Designing a minibinder for a DUF2380 domain-containing protein from Hyphomicrobiales

Target sequence: MIDRRGLLRLALLLSLPLSRAASALAEEPRKRLLVLDFELVDTSNEPVDQSAEHAKRLARARDDIGAGLAARRVYDIVDRGPIAADLDAILKQTYIRTCNGCEASLARKAGADLVLTGVVNKVSTLILSMGVSIARVSTGELIYHQGFDFRGDNDQSWARATKFFVDRIARDPPN

Starting binder sequence: MYLHFSVKESKEKADEIMEKLDEKAGAYVFANYSDGLYNFYAEPKPGEHNTVEEFAQKVSDVLKDVFGLTGVEIEVVQ

The predicted pose of the binder on its target:
């Protein structure tokens, strides 16, 4: 036989989960990511001028990592248009990797929550390293910083390294 | 899909491993160093392998036959 106390306790338990369930179903918006230019550090001493090819690969890595992360629904990629003139002025004076926090300033102006930067280090004629960093704009905290060696200074190898980063970030997104 | 494994070797040996996996195991190879280990990530080149098991065997064979590295645990990551 069920007593009155059992029925009352059951009703109270049912009411509490509904208010928590509504709160738990709220989903945070995707973070807005500013993707800045990738930069090359060439310590290989290779005697062939490849600056035009490298410039194209740097721009492609920037565009592909942004597009790949957007396609995987990891981040909303912010438009660079509003900061294009500021970025150009900075790059005439220095590098993003040595600009003493300009990436955060650009990202705030662009309305981003996160900023991504990249560096390719050409170590020898055949070995390169791609490094990708993501910082939280509000705090300046570096929430992602990974580097991987890859083989081959060519379009295919650079594109595969970029895709490797997209796949890894999408598997475990820093936020 | 990629294969993951780690070795305790020098930078120079790690570079040779990357080279030989690319040349002999049909792999695109990425590597980094952390916590005293070189970590390798091997993706199969298209058209060079019929199965994941074939690819993993080629990688294992290169590690053993070229470098004398036996007992390396190879993880398949989907």
């Amino acid at each position: 036989m069920i007593d009155r106390r059992g029925l009352l306790r059951l009703a109270l338990l049912l009411s509490l989960p509904l208010s928590r369930a509504a709160s738990a179903l709220a989903e945070e918006p995707r973070k807005r990511l500013l993707v800045l230019d990738f930069e090359l550090v060439d310590t290989s001493n290779e005697p062939v001028d490849q600056s035009a090819e490298h410039a194209k690969r740097l721009a492609r890595a920037r565009d592909d990592i942004g597009a790949g992360l957007a396609a995987r629904r990891v981040y909303d990629i912010v438009d660079r248009g509003p900061i294009a003139a500021d970025l150009d002025a900075i790059l005439k004076q220095t590098y993003i990797r040595t600009c003493n926090g300009c990436e955060a300033s650009l990202a705030r102006k662009a309305g981003a929550d996160l900023v991504l930067t990249g560096v390719v280090n050409k170590v020898s004629t055949l070995i390169l390293s791609m490094g990708v960093s993501i910082a939280r704009v509000s705090t300046g905290e570096l929430i992602y910083h990974q580097g991987f060696d890859f083989r081959g200074d060519n379009d295919q190898s650079w594109a595969r390294a970029t895709k490797f980063f997209v796949d890894r970030i999408a598997r475990d997104p820093p936020n | 899909m990629y294969l993951h494994f780690s070795v305790k070797e020098s930078k120079e040996k790690a570079d040779e491993i990357m080279e030989k996996l690319d040349e002999k195991a049909g792999a695109y190879v990425f590597a980094n160093y952390s916590d005293g280990l070189y970590n390798f990530y091997a993706e199969p080149k298209p058209g060079e392998h019929n199965t994941v098991e074939e690819f993993a065997q080629k990688v294992s064979d290169v590690l053993k036959d070229v470098f004398g590295l036996t007992g390396v645990e190879i993880e398949v990551v989907q």

None of these binders has been made or tested, so every structure and binding effect is a prediction.

1. The starting binder, our first baseline, receives Y28H and E43V. On its second strand, Y28 hydrogen-bonds to the target's Q156 and rests against R160; on its third, E43 sits near the target's like-charged D167. Are these mutations predicted to improve binding, or are they a liability? They are a large liability. No reliable placement emerges, so contacts cannot show why.

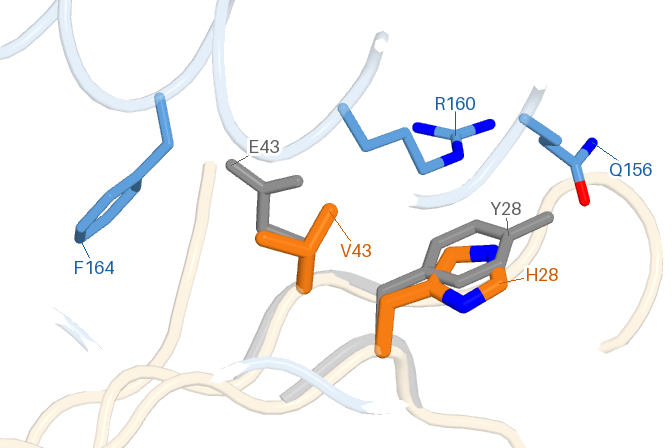
Y28H and E43V overlaid on the baseline's pose near target Q156, R160 and F164, with old side chains gray, new ones orange and target residues blue. These views use one predicted model apiece and draw its polar contacts as dashes; the text goes by what most predictions agree on, which may be fewer bonds.

2. The binder receives D15L and N32A. D15, on the first helix, lies near the target's D149, and N32, on the second strand, touches the target's F148. Which direction does predicted binding move? Upward, and this design becomes the baseline. L15 meets the target's I127, A32 still touches F148, and binder Y2 gains contact with target F164. Trading charge repulsion for a hydrophobic contact probably helps, though neither mutation is tried alone.

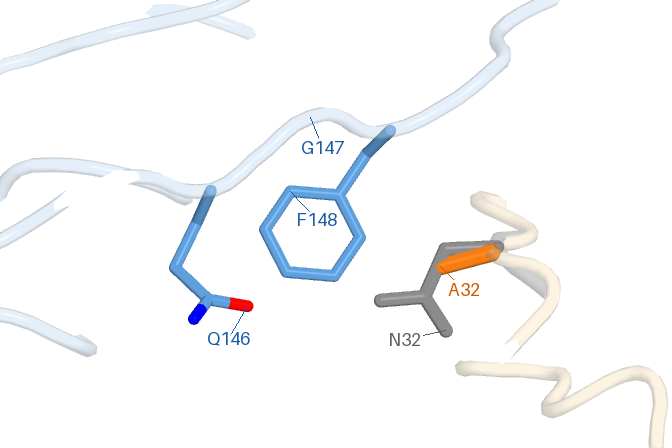
N32A beside target Q146, G147 and F148.

3. Y28W enlarges the binder ring lying against the target's R160, while D35G changes a loop residue with no lasting target contact. Does the pair favor or disfavor predicted binding? It disfavors binding. W28 still meets R160 and G35 makes no lasting contact, so the contacts leave the loss unexplained.

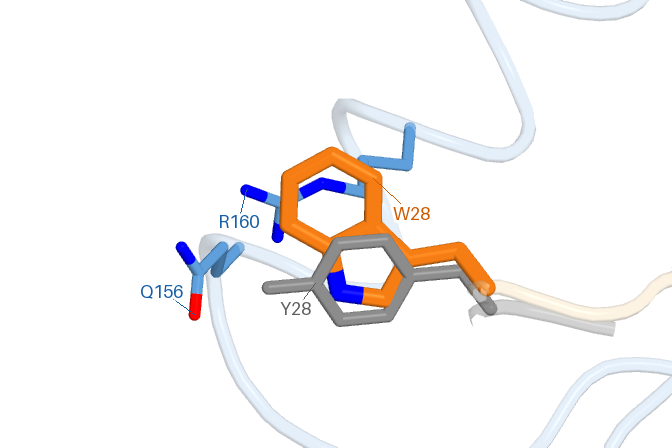
Y28W beside target Q156 and R160.

4. Y28F and F30I alter the binder's second strand, where Y28 meets the target's R160 and F30 nestles among its F150, R160, A161 and F164. Do they weaken or strengthen modelled binding? They weaken it greatly. F28 keeps R160, but I30 reaches only F148 and F164. Binder Y41 loses its packing against target F148 and R168, hydrogen-bonding to R168 instead. Isoleucine probably cannot fill the space the ring occupies.

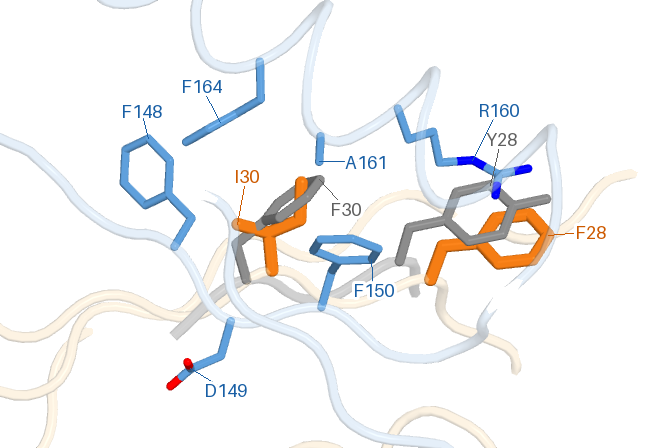
F30I and Y28F with target F148, D149, F150, R160, A161 and F164.

5. The binder receives Y28K and V77I. Y28 leans on the target's R160, and V77, on the fourth strand, grazes its R171. Is the interface predicted to suffer? Yes, severely. The binder finds no dependable position. Replacing a ring with a positive charge beside arginine is a plausible cause.

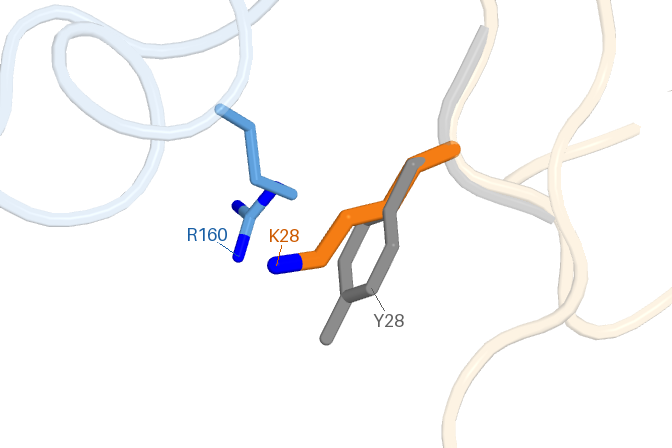
Y28K overlaid on the baseline's pose beside target R160.

6. Y2H and Y28E replace two binder tyrosines. Y2, on the first strand, touches the target's F164 and hydrogen-bonds to its R168; Y28 contacts its R160. Is the expected result an improvement or a liability? A large liability. H2 only brushes target R171, while E28 forms a salt bridge with R160. That charge pair apparently cannot make up for what the tyrosines provide.

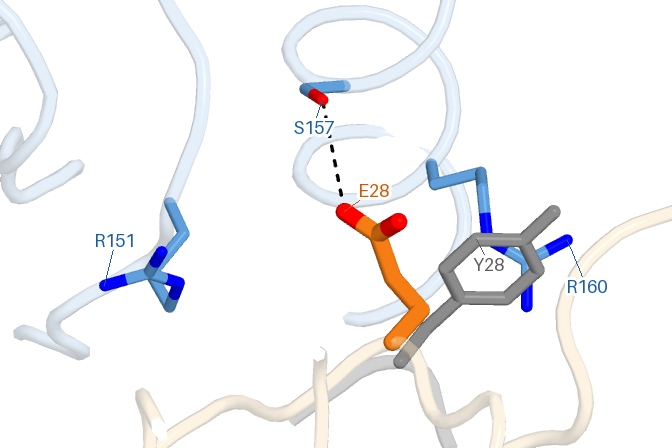
Y28E with target R151, S157 and R160.

7. Y2H now accompanies V77I. In the baseline, Y2 engages the target's F164 and R168, and V77 just reaches its R171. Which way does computed binding move? It stays about flat, and the baseline stands. H2 gives up the tyrosine's contacts and skims R171, while I77 settles against R171. Unless their effects cancel, both mutations are tolerated, which points to position 28 in designs 5 and 6.

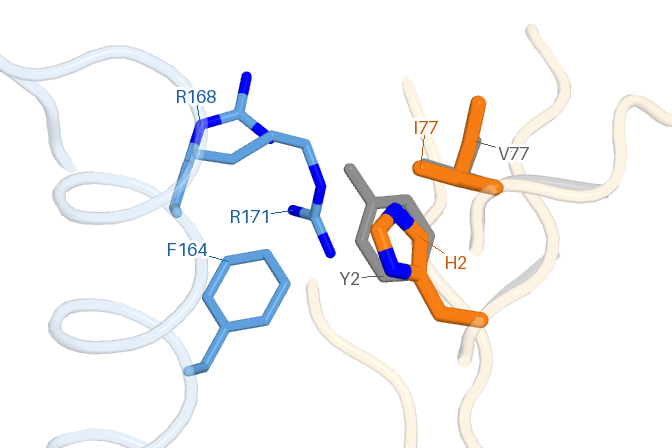
Y2H and V77I with target F164, R168 and R171.

8. V29Y and A31H enlarge residues on the binder's second strand. V29 lightly contacts the target's D149, F150 and R151, and A31 hydrogen-bonds to D149, backbone to backbone. Do the predictions favor or disfavor this pair? They strongly disfavor it. H31 keeps the backbone bond and rests against D149. Y29 presses on R151, which loses binder M18 and E19 but gains a salt bridge with binder D22. The tyrosine may crowd the helix away from R151.

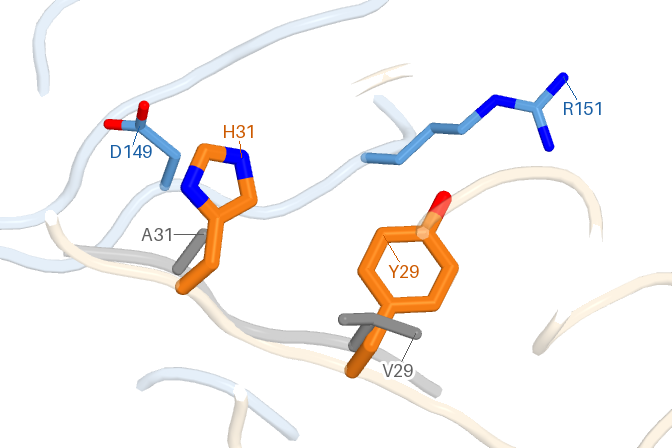
A31H and V29Y beside target D149 and R151.

9. The binder receives F30L and A32K. F30 sits among the target's F150, R160, A161 and F164, and A32 touches its F148. Does predicted binding weaken or strengthen? It weakens sharply. The binder docks differently, with L30 against target I143 and K32 against E141, hydrogen-bonding to the backbone of T139. Losing the ring, or placing a long charged chain by F148, may make the original site less attractive.

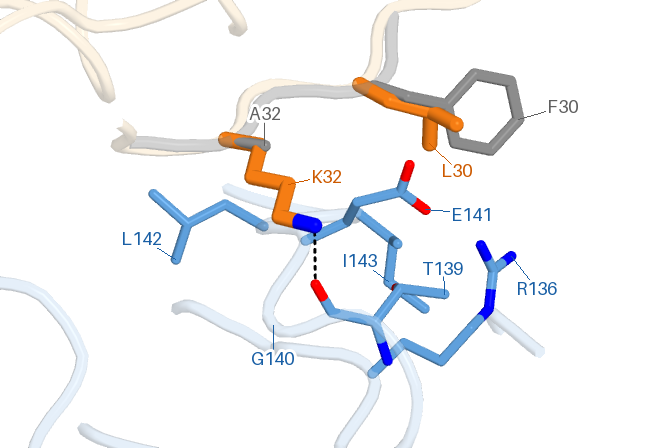
F30L and A32K with target R136, T139, G140, E141, L142 and I143, the baseline overlaid on this design's pose.

10. E19L and D22N remove acids from the binder's first helix, where E19 lies against the target's R151 and D22 grazes it. Is damage to the interface expected? Yes, binding likely suffers. L19 reaches target L126, I127 and R151, and N22 touches R151, but binder L15 loses I127 and M18 loses R151. The arginine probably prefers acidic neighbors, and the new leucine may displace existing packing.

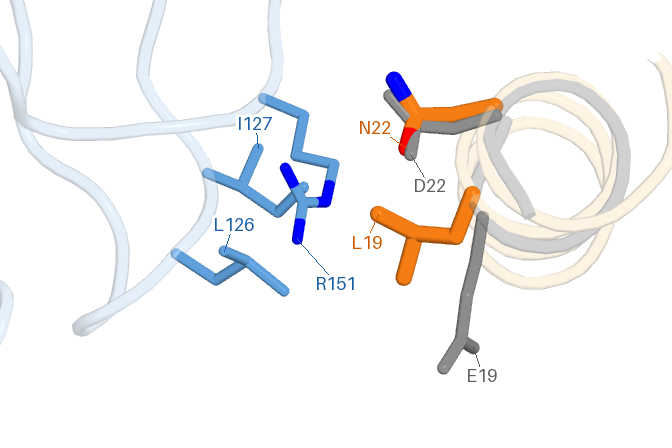
E19L and D22N with target L126, I127 and R151.

11. The binder receives L15M and F30Y. L15 touches the target's I127, and F30 contacts its F150, R160, A161 and F164. Are these predicted to improve binding or be a liability? Neither; they are roughly neutral and are not kept. M15 retains I127, and Y30 retains its neighbors except R160. Preserving a hydrophobic chain and a similar ring seems sufficient.

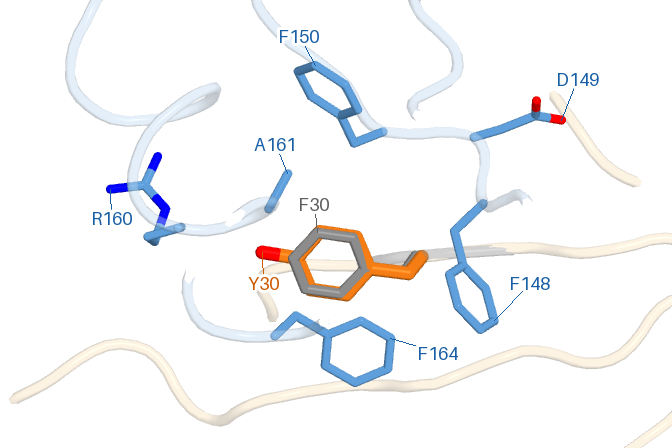
F30Y with target F148, D149, F150, R160, A161 and F164.

12. Y28R comes with Q78E. Binder Y28 rests on the target's R160, and the terminal Q78 hydrogen-bonds through its backbone to target R171. Where does modelled binding go? Steeply downward. E78 keeps the backbone bond. R28 hydrogen-bonds to target S157 but brings its positive charge against R160, which gains a salt bridge with binder E43. Repulsion may contribute, though the loss with glutamate in design 6 suggests that the missing tyrosine matters too.

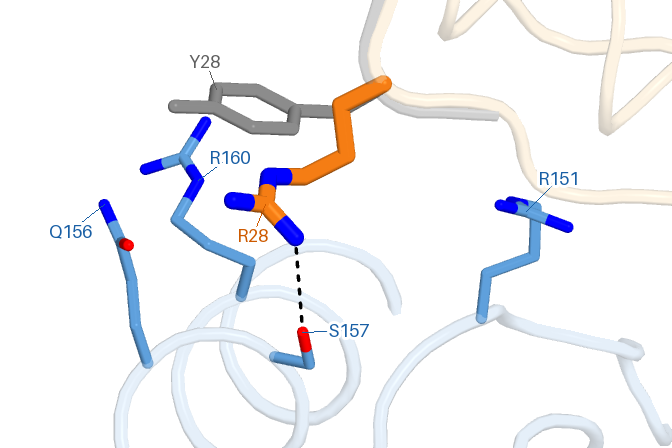
Y28R with target R151, Q156, S157 and R160.

13. Y28F is paired with Q78N, again changing the binder residues that contact the target's R160 and R171, respectively. Is predicted binding favored or disfavored? It is disfavored. F28 touches target Q156 and R160, and N78 preserves the backbone bond to R171. The tyrosine hydroxyl may matter, but the contacts offer no clear explanation.

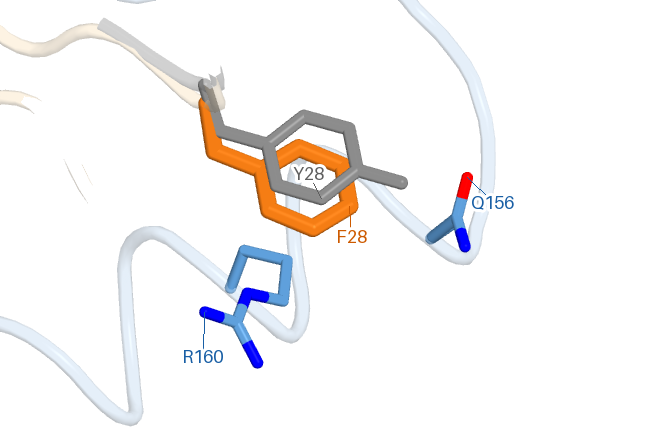
Y28F beside target Q156 and R160.

14. The binder receives A31K and Y41E. A31 makes the backbone bond to the target's D149, and Y41, on the third strand, lies against its F148, F164 and R168. Should we expect weaker or stronger binding? Much weaker. Salt bridges form from K31 to D149, E41 to R168, and binder D22 to target R151. However, E41 loses F148, and binder Y2 loses F164. Charge pairs probably compensate poorly for uncovering these aromatic residues.

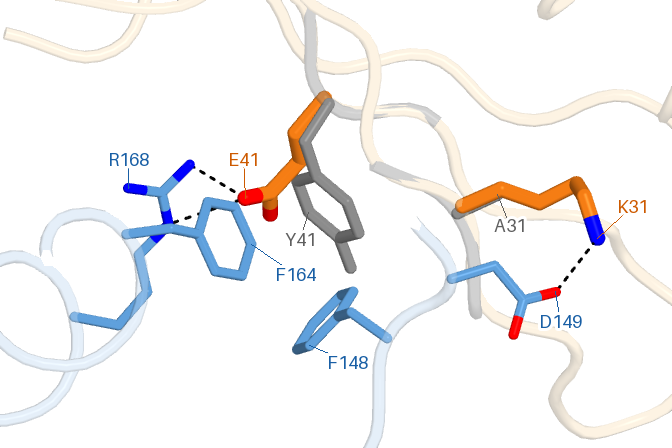
Y41E and A31K with target F148, D149, F164 and R168.

15. The binder receives A31F and A32N. A31 is backbone-bonded to the target's D149, and A32 touches its F148. Do these mutations damage the modelled interface? No, they likely benefit binding, and this design becomes the baseline. F31 keeps the bond and lies against D149, while N32, the starting residue restored, touches F148. Binder D22 gains a salt bridge with target R151, though Y2 loses F164 and M18 loses D149. The ring may usefully cover the paired strands, but its contribution is not isolated.

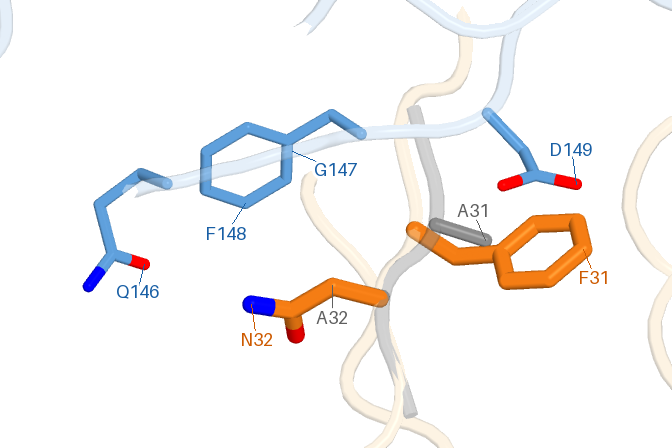
A31F and A32N with target Q146, G147, F148 and D149.

16. The binder receives M18Y and F30A. M18, on the first helix, touches the target's F150 and R151; F30 contacts its F150, R160, A161 and F164. Do predictions show an improvement or a liability? A large liability. No trustworthy docking results. Alanine would leave the ring's space empty, and tyrosine may be too bulky at 18.

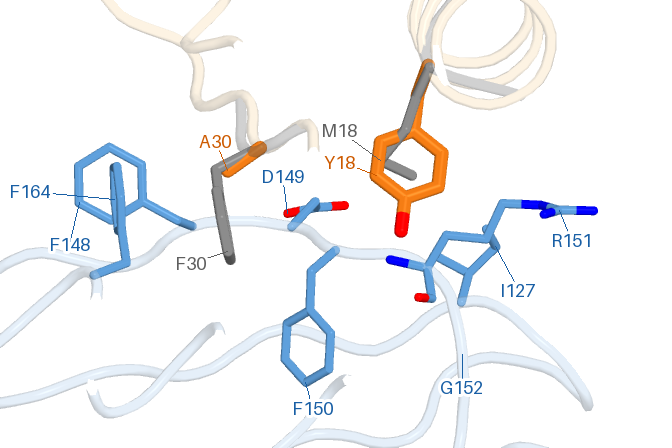
F30A and M18Y overlaid on the baseline's pose with target I127, F148, D149, F150, R151, G152 and F164.

17. M18Q and F30W alter the same binder positions, which flank the target's F150, with M18 also touching R151 and F30 touching R160, A161 and F164. Which direction does predicted binding take? Downward. W30 keeps the same neighbors. Q18 retains R151 and hydrogen-bonds to the backbone of target D149, but loses F150. The lost hydrophobic contact or a tighter fit for tryptophan could be responsible.

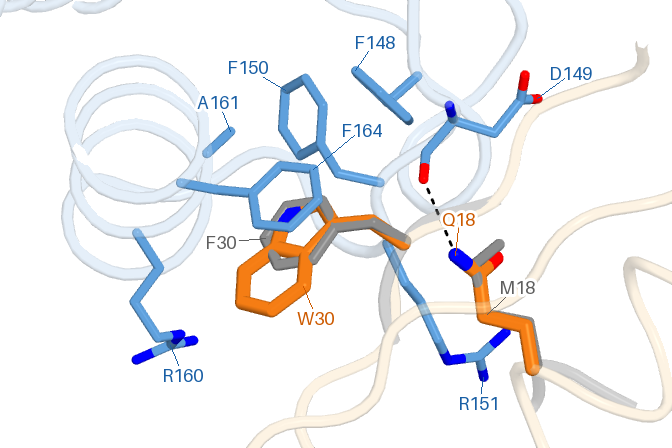
F30W and M18Q with target F148, D149, F150, R151, R160, A161 and F164.

18. The binder receives Y28K and F30Y. Both original rings touch the target's R160, and F30 also meets its F150, A161 and F164. Does this pair favor or disfavor computed binding? It strongly disfavors binding, and the binder's placement becomes uncertain. F30Y is tolerated in design 11, whereas Y28K also accompanies an uncertain placement in design 5, so lysine is the likelier cause.

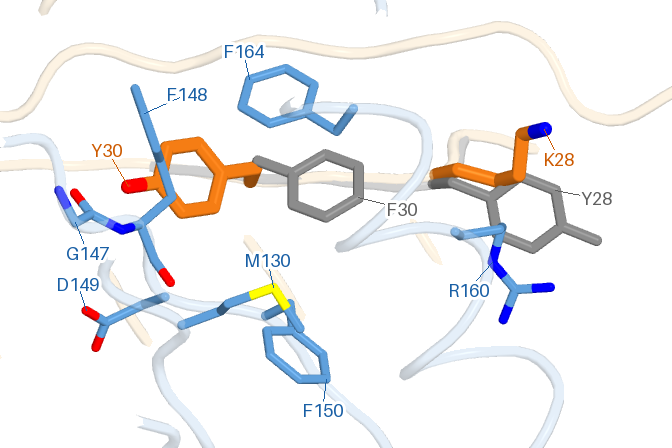
F30Y and Y28K overlaid on the baseline's pose with target M130, G147, F148, D149, F150, R160 and F164.

Design 15 is the best overall, with a confidently modelled interface and better predicted binding than the start. It carries D15L and A31F, with position 32 back to asparagine.

Final binder sequence: MYLHFSVKESKEKALEIMEKLDEKAGAYVFFNYSDGLYNFYAEPKPGEHNTVEEFAQKVSDVLKDVFGLTGVEIEVVQ

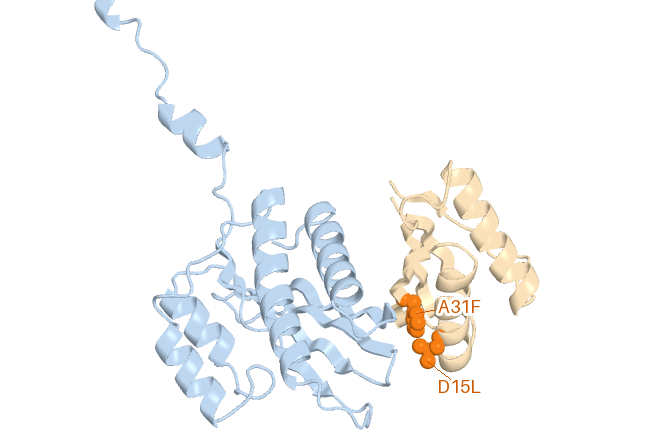
The final complex, with the target pale blue, the binder pale orange and side chains that differ from the start as orange spheres.

The predictions favor a binder whose second strand pairs with the target's backbone at D149 and whose aromatic rings cover the neighboring strand and helix. Binder position 30 suits phenylalanine, or perhaps tyrosine, against target F150, A161 and F164. Tyrosine is preferred at 28, against target R160, and at 41, against target F148, F164 and R168. Phenylalanine fits at 31, and alanine or asparagine at 32.

On the binder's helix, the predictions favor leucine or methionine at 15 beside target I127, and methionine at 18 beside target F150. In the final model, binder K11 pairs with target D149, and binder E19, D22 and E23 form salt bridges with target R151.

Since mutations come in pairs, these preferences are inferences. They argue against replacing Y28, shrinking F30, adding bulk at 29, removing the acids near the target's R151, or trading aromatic packing for salt bridges.